The target was the HoxW protein from Pseudomonadota, or possibly one domain of it: MAGLLVFGYGNPSRGDDALGPLFLEALQIRLASSPGVDIEFLQDFQLQIEHALDLAGRDRVLFVDAHVGCPPPFRFERLVPQRDGSYTTHAVSPQALLEVYRRINRDEPPPAYLLSIRGERFDLGDALSRSAESNLESALRFAEVLIGATPGTAWDALCPRGEIRNTAFPWPGCSARCCR

The starting design was a 74-residue minibinder: MKLTEELLKKAIEAIKEDVEEITGEKPENFEFEIEEMKILKNKYGETFLFVIVKAFVNGNTYTLLTPIELPKNQ

In silico complex, binder last:
Amino acid sequence: MAGLLVFGYGNPSRGDDALGPLFLEALQIRLASSPGVDIEFLQDFQLQIEHALDLAGRDRVLFVDAHVGCPPPFRFERLVPQRDGSYTTHAVSPQALLEVYRRINRDEPPPAYLLSIRGERFDLGDALSRSAESNLESALRFAEVLIGATPGTAWDALCPRGEIRNTAFPWPGCSARCCR
Amino acid sequence: MKLTEELLKKAIEAIKEDVEEITGEKPENFEFEIEEMKILKNKYGETFLFVIVKAFVNGNTYTLLTPIELPKNQ
């Protein structure tokens, strides 16, 4: 079983909702020339509660989706299990999936993270928007650095620590939003 | 899978507990609907009925995933 699970989800027929699946496909291609990376890739239109079973035995889990409300180009965050009432465009949130894991296994899920890629357009039949294409590229560069540069280092340690109120994004190549 | 009366009672009680824990409201102050049920087996081989619930509390809607551990079949 691979130590890293990357799970990209979204409906590829609905414009920028394709970002999760497209990220996953593109990342696989980019990592194909990097032998020794122990990653399993999973894809679906949306998370299902059965996917909690795929979390077992992992060192880390990365969920990837499209998000209309996050700041461009993307947001990277550590997840905690939630029994919430929160409302999403998908049937099961990644936080709820972690809670399913915790409740059925009576154990903490593996460390899990969400990469939310900013999308603008979600109509059936839409192509990926130009801004989403740019955001996807930025997210892929971030993921390559995250995965390839520090195997065995916790991803929490790769987040910019104390520079929290800086508007610059915490990864290389994304900080060009403005000259602050 | 067939729901016995006993299992349905257990499911209803578990749902009420989850809604109360999340919202702080007592069962007489909310309603819920079962959207879906699925069976999962955990890493220890224990089987759970997962009930996907939409709860309506004080004009808000909540989606909950409530597990009910199934009896061990021989």
């Amino acid at each position: 079983m691979a130590g890293l699970l990357v799970f990209g989800y979204g409906n590829p027929s609905r414009g920028d909702d394709a970002l999760g699946p497209l990220f996953l496909e593109a990342l696989q291609i980019r990592l194909a020339s990097s032998p020794g990376v122990d990653i399993e890739f999973l894809q679906d239109f949306q998370l299902q509660i059965e996917h909690a079973l795929d979390l077992a035995g992992r060192d880390r889990v990365l969920f990837v989706d499209a998000h209309v409300g996050c700041p461009p180009p993307f947001r990277f965050e550590r997840l905690v299990p939630q029994r919430d009432g929160s409302y999403t465009t998908h049937a099961v949130s990644p936080q709820a999936l972690l809670e399913v894991y915790r409740r059925i296994n009576r154990d903490e899920p593996p460390p899990a993270y969400l990469l939310s890629i900013r999308g603008e357009r979600f109509d059936l039949g839409d192509a990926l928007s130009r801004s989403a294409e740019s955001n996807l590229e930025s997210a892929l560069r971030f993921a390559e650095v995250l995965i390839g540069a520090t195997p065995g280092t916790a991803w929490d340690a790769l987040c910019p620590r104390g520079e929290i109120r800086n508007t610059a994004f915490p990864w290389p190549g994304c900080s060009a939003r403005c000259c602050r | 899978m067939k729901l016995t009366e006993e299992l349905l009672k257990k499911a209803i009680e578990a749902i009420k507990e989850d809604v109360e824990e999340i919202t702080g409201e007592k069962p007489e102050n909310f309603e819920f609907e079962i959207e879906e049920m699925k069976i999962l087996k955990n890493k220890y081989g224990e089987t759970f009925l997962f009930v996907i619930v939409k709860a309506f509390v004080n004009g808000n809607t909540y989606t909950l995933l409530t597990p009910i551990e199934l009896p061990k079949n021989q």

The target site combined helical residues, including the hydrophobic Ile49, Val100 and Ile104, with a loop running from Arg83 to Val92. The binder's strands laid Leu40, Phe48, Phe50 and Leu65 against that hydrophobic patch. Around it, binder Asp18 and Glu21 formed salt bridges with target Arg83, Lys38 with target Glu50, and Glu46 and Glu69 with target Arg106. All structures and binding outcomes here are computational estimates, and none has been measured.

## Round 1: Asn42 and Phe50

Changing Asn42 to Met and Phe50 to Val reduced predicted binding. In the first strand, Asn42 had packed against target Ile104 and hydrogen-bonded to its backbone, a bond methionine's side chain cannot donate. In the second, Phe50 had covered target Ile49, Val100 and Ile104. The variant had no reliable pose from which to separate the two effects, and the starting sequence remained the working design.

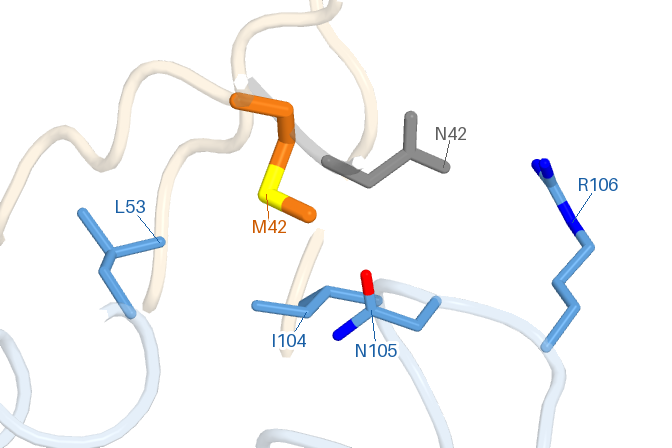
Asn42 to Met near target Ile104 and Asn105, with the old side chain gray, the new one orange and target residues blue. The close-ups each come from a single predicted structure, whose polar contacts are dashed; the text goes by what most predictions agree on, which may be fewer bonds.

## Round 2: Glu21

Glu21 to Leu, in the first helix, was predicted to be neutral. Leucine replaced the salt bridge to target Arg83 with packing against the same residue. Binder Asp18 also paired with that arginine, which may have made the charge at 21 dispensable. The edit was not kept.

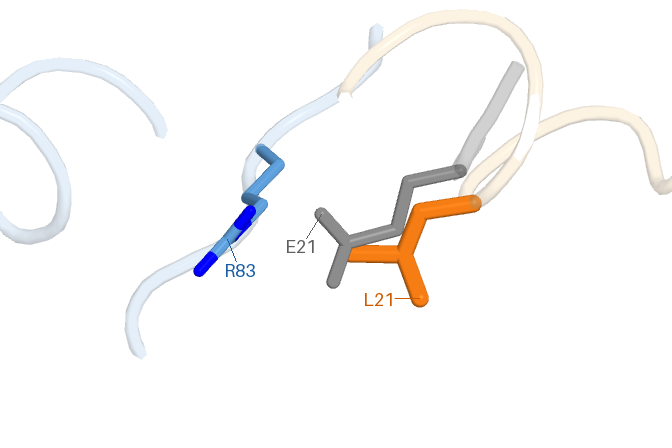
Glu21 to Leu beside target Arg83.

## Round 3: Lys38

With Lys38 to Ser, the modelled interaction got weaker. The first-strand lysine had lain against target Ile49 and Glu50 and formed a salt bridge with the latter; serine reached only Ile49. The salt bridges from binder Asp18 to target Arg103 and binder Lys43 to target Asp107 also disappeared. Length and positive charge both seemed useful here, and lysine stayed.

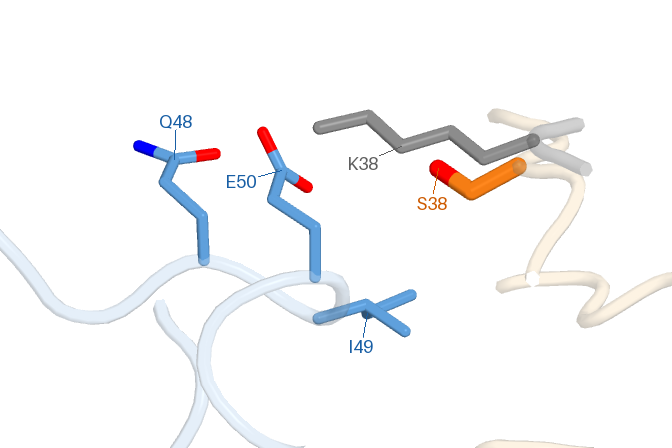
Lys38 to Ser with target Gln48, Ile49 and Glu50.

## Round 4: Lys43 and Leu65

Lys43 to Asn together with Leu65 to Ile left predicted binding unchanged. In its loop, Lys43 had formed a salt bridge with target Asp107 and a backbone hydrogen bond to target Asn105, whereas asparagine only grazed the target. In the third strand, Ile65 preserved leucine's packing on target Ile49 and Val100 and added Val92. A loss and a gain may have cancelled, or neither mattered much. Both edits were dropped.

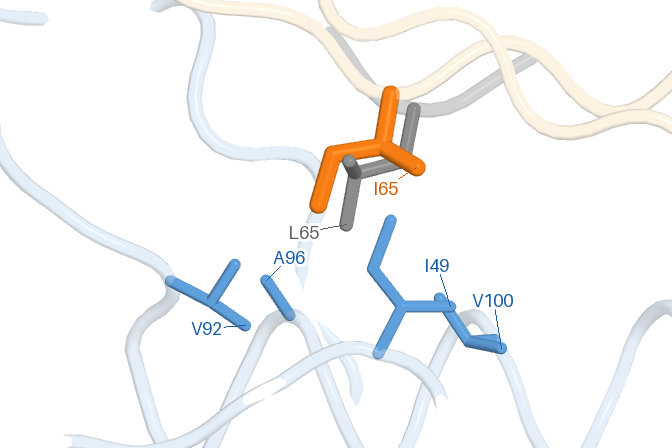
Leu65 to Ile among target Ile49, Val92, Ala96 and Val100.

## Round 5: Asp18 and Asn42

The combination of Asp18 to Gln and Asn42 to Tyr was predicted to be strongly deleterious. No trustworthy pose emerged. Glutamine removed the helix charge that had paired with target Arg83 and Arg103, while tyrosine put a bulky ring where a small amide had bonded to the backbone of target Ile104. Either could have been responsible, and neither was retained.

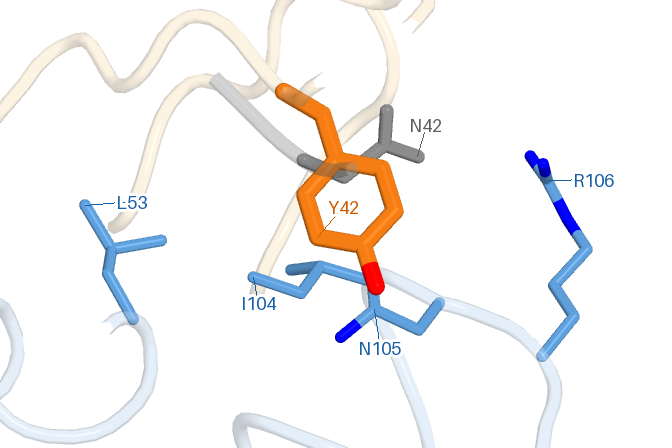
Asn42 to Tyr near target Ile104 and Asn105, with the variant laid onto the earlier design's pose.

## Round 6: Lys38 and Lys43

With Lys38 to His and Lys43 to Tyr, the binder was predicted to bind far more weakly. It could not be placed with confidence. The lysines had paired with target Glu50 and Asp107, and neither tyrosine nor the mostly uncharged histidine is a good substitute in a salt bridge. The result fitted round 3, though Tyr43 may have contributed. The working design kept both lysines.

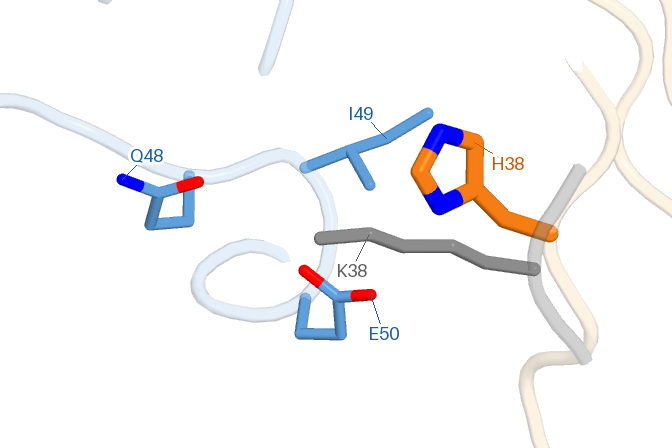
Lys38 to His with target Gln48, Ile49 and Glu50.

## Round 7: Glu69

Glu69 to Arg, in the third strand, made no real difference to predicted binding. The salt bridge to target Arg106 gave way to two positive charges close together. New hydrogen bonds, from binder Lys43 to target Tyr101 and binder Thr63 to the backbone of target Tyr87, may have compensated, or the original bridge may have been worth little. Glu69 remained.

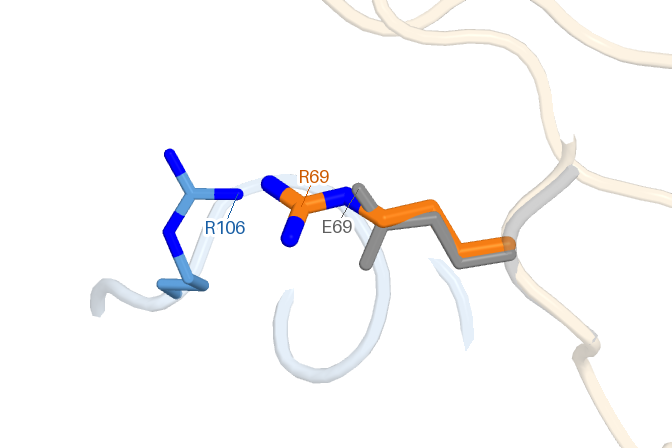
Glu69 to Arg beside target Arg106.

## Round 8: Leu40

Leu40 to Phe sharply reduced predicted binding. The first-strand leucine had packed against target Ile49 and Glu50. Phenylalanine is also hydrophobic, so its larger, rigid ring probably did not fit against that helix, although without a dependable pose this remained an inference. The edit was discarded.

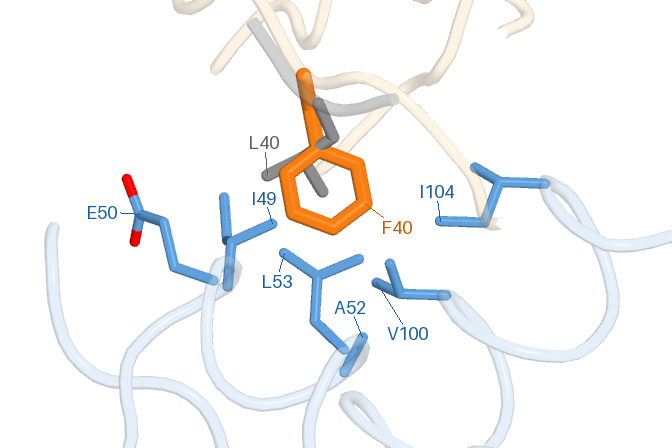
Leu40 to Phe near target Ile49, Glu50, Leu53 and Ile104.

## Round 9: Ile52 and Thr63

Ile52 to Ser with Thr63 to Asn improved predicted binding. Position 52, in the second strand, had no persistent target contact before or after. In the third strand, Thr63 had only brushed the target loop, but Asn63 packed against its Ser86 and Tyr87 and made a backbone-to-backbone hydrogen bond with Gly85. Closer engagement of the loop was a plausible explanation, but neither edit was tested alone. Both entered the working design.

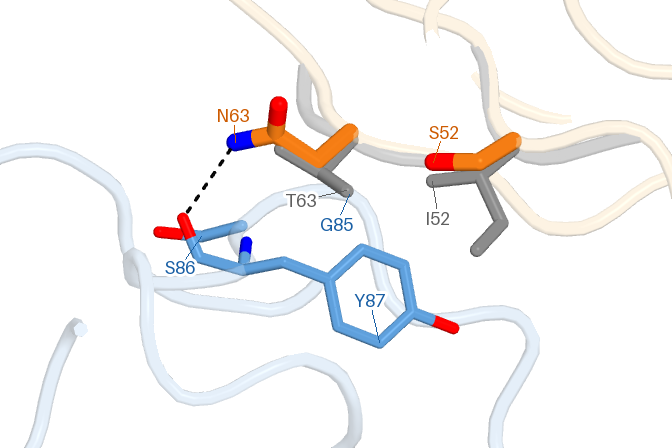
Thr63 to Asn and Ile52 to Ser with target Gly85, Ser86 and Tyr87, the old binder laid onto the new pose.

## Round 10: Phe50

With Phe50 to Val alone, the modelled interaction got much stronger. Valine still packed against target Ile49 and Val100 but no longer reached Ile104, and the pose shifted. Binder Asn63 gained a hydrogen bond to the backbone of target Thr88, and binder Glu36 came onto target Ile49, though close to the like-charged Glu50. The smaller side chain probably let the sheet settle better against the target.

The edit was carried forward. It also cast suspicion on Met42 in round 1, although that variant lacked Ser52 and Asn63, on which valine's benefit might depend.

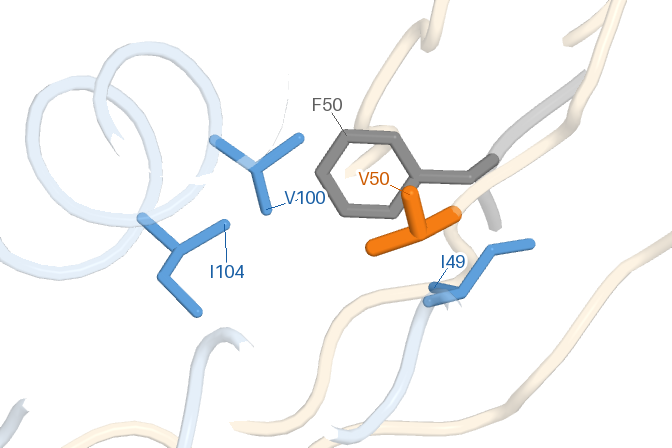
Phe50 to Val against target Ile49, Val100 and Ile104.

## Round 11: Tyr62

Tyr62 to Leu was predicted to be neutral. This third-strand residue exchanged packing on target Gly85 for packing on Asp84, and binder Asn63 lost its bond to target Thr88. Neither the ring nor that particular bond appeared essential. The working design kept tyrosine.

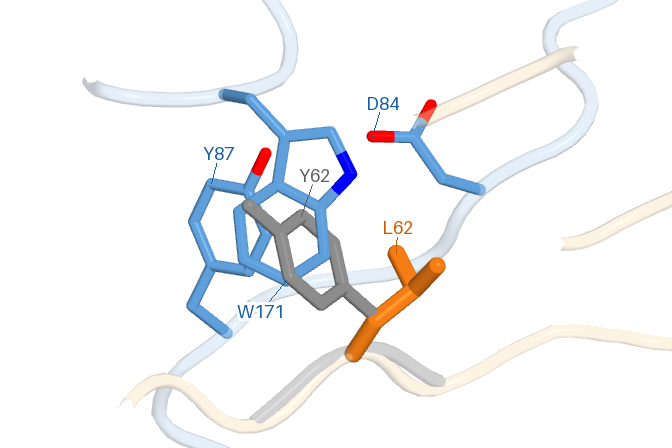
Tyr62 to Leu with target Asp84, Tyr87 and Trp171, the old binder laid onto the new pose.

## Round 12: Glu36

Predicted binding was unchanged by Glu36 to Gln. The first-strand glutamine preserved the packing on target Ile49 and removed the negative charge near target Glu50. That apparent repulsion had presumably cost little, and the edit was not adopted.

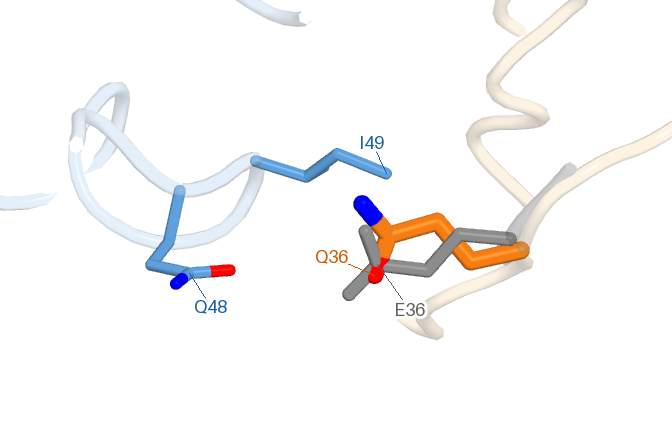
Glu36 to Gln beside target Gln48 and Ile49.

## Round 13: Glu35

The modelled interaction held level with Glu35 to Leu, also in the first strand. Glutamate had made no lasting target contact, and leucine only skimmed target Ala91, probably burying too little surface to help. Binder Asn63 again lost its bond to target Thr88. Glu35 stayed.

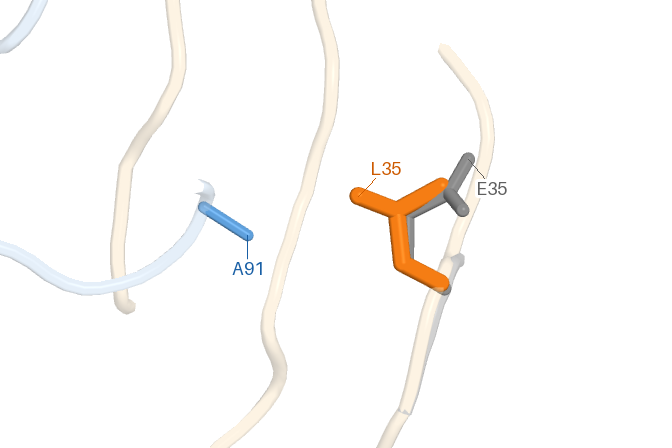
Leu35, replacing Glu35, near target Ala91.

## Round 14: Leu7

Leu7 to Asn had no appreciable effect on predicted binding. Neither residue at this first-helix position made steady contact with the target, consistent with its lying outside the interface. Binder Asn63 stopped packing on target Ala91 at no evident cost. The edit was set aside.

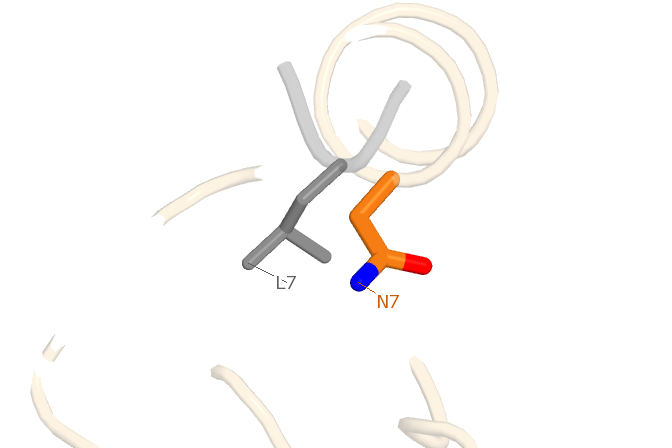
Leu7 to Asn, with no target residue close enough to be drawn.

## Round 15: Glu69

Glu69 to Ile was predicted to be neutral. By now the glutamate no longer held its salt bridge to target Arg106, and isoleucine found no stable contact either. Together with round 7, this suggested that the interface asked little of position 69. The working design was left as it was.

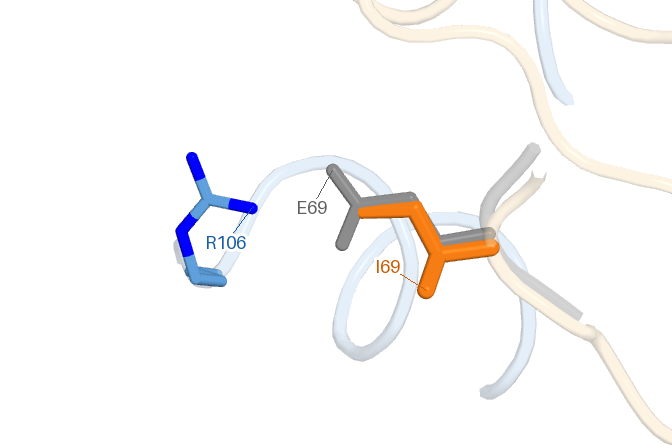
Glu69 to Ile near target Arg106.

## Round 16: Val50 and Leu65

Val50 to Tyr with Leu65 to Tyr made the modelled interaction much weaker. Tyr50 reached target Ile104, as phenylalanine once had. Leu65 had packed against target Ile49, Val92, Ala96 and Val100, and Tyr65 lost Val100. Binder Glu36 also left target Ile49, and binder Leu40 left target Leu53. The two rings may have propped the sheet away from the target, though their separate effects were unknown. Neither was kept.

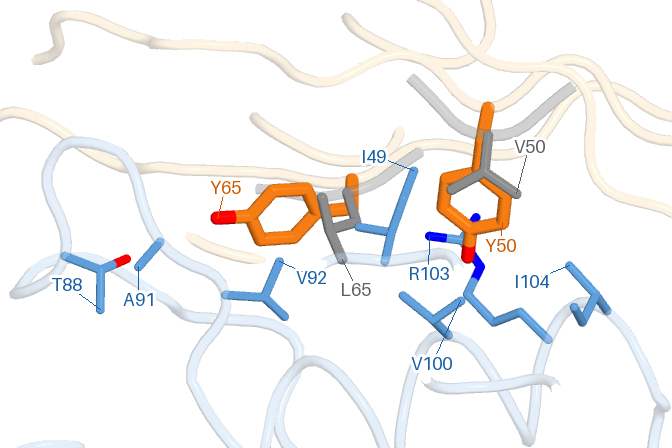
Leu65 to Tyr and Val50 to Tyr near target Ile49, Val92, Val100 and Ile104.

## What the target wants

The best design came from round 10 and carried Phe50 to Val, Ile52 to Ser and Thr63 to Asn. It had a confidently modelled interface and was predicted to bind far more tightly than the start.

Its sequence was: MKLTEELLKKAIEAIKEDVEEITGEKPENFEFEIEEMKILKNKYGETFLVVSVKAFVNGNTYNLLTPIELPKNQ

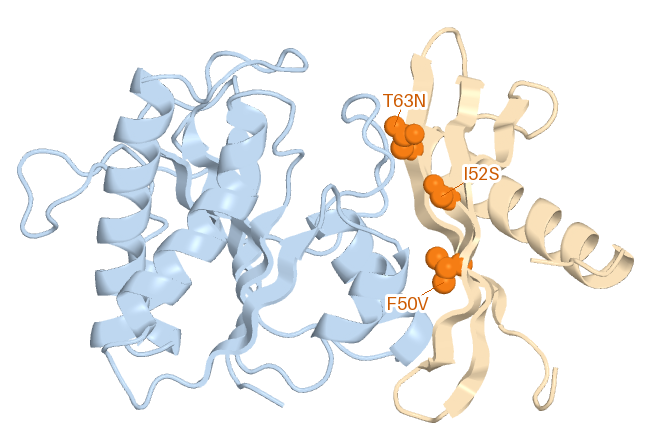
The whole final complex, with the target pale blue, the binder pale orange and the side chains that differ from the start as orange spheres.

The predictions favor modest aliphatic side chains over the target's Ile49, Val100 and Ile104 patch: leucine at binder position 40, valine at 50, and leucine or perhaps isoleucine at 65. Binder Phe48 also packed on target Ile104 but was never varied. They favor Asn63, introduced with Ser52, lying along the target loop and hydrogen-bonding to its backbone.

At the rim, they favor a long, positive side chain at binder position 38 for target Glu50. Keeping Asn42 for the backbone of target Ile104 and Asp18 for target Arg83 and Arg103 also looks prudent, although those were changed only in paired edits. Binder positions 7, 21, 35, 36, 62 and 69 tolerated the replacements tried without predicted gain.

The predictions argue against shortening Lys38 and against aromatic bulk at 40 or 50, and possibly 65. On this patch, a smaller side chain that allowed the whole sheet to settle appeared to be worth more than a larger one with a longer reach.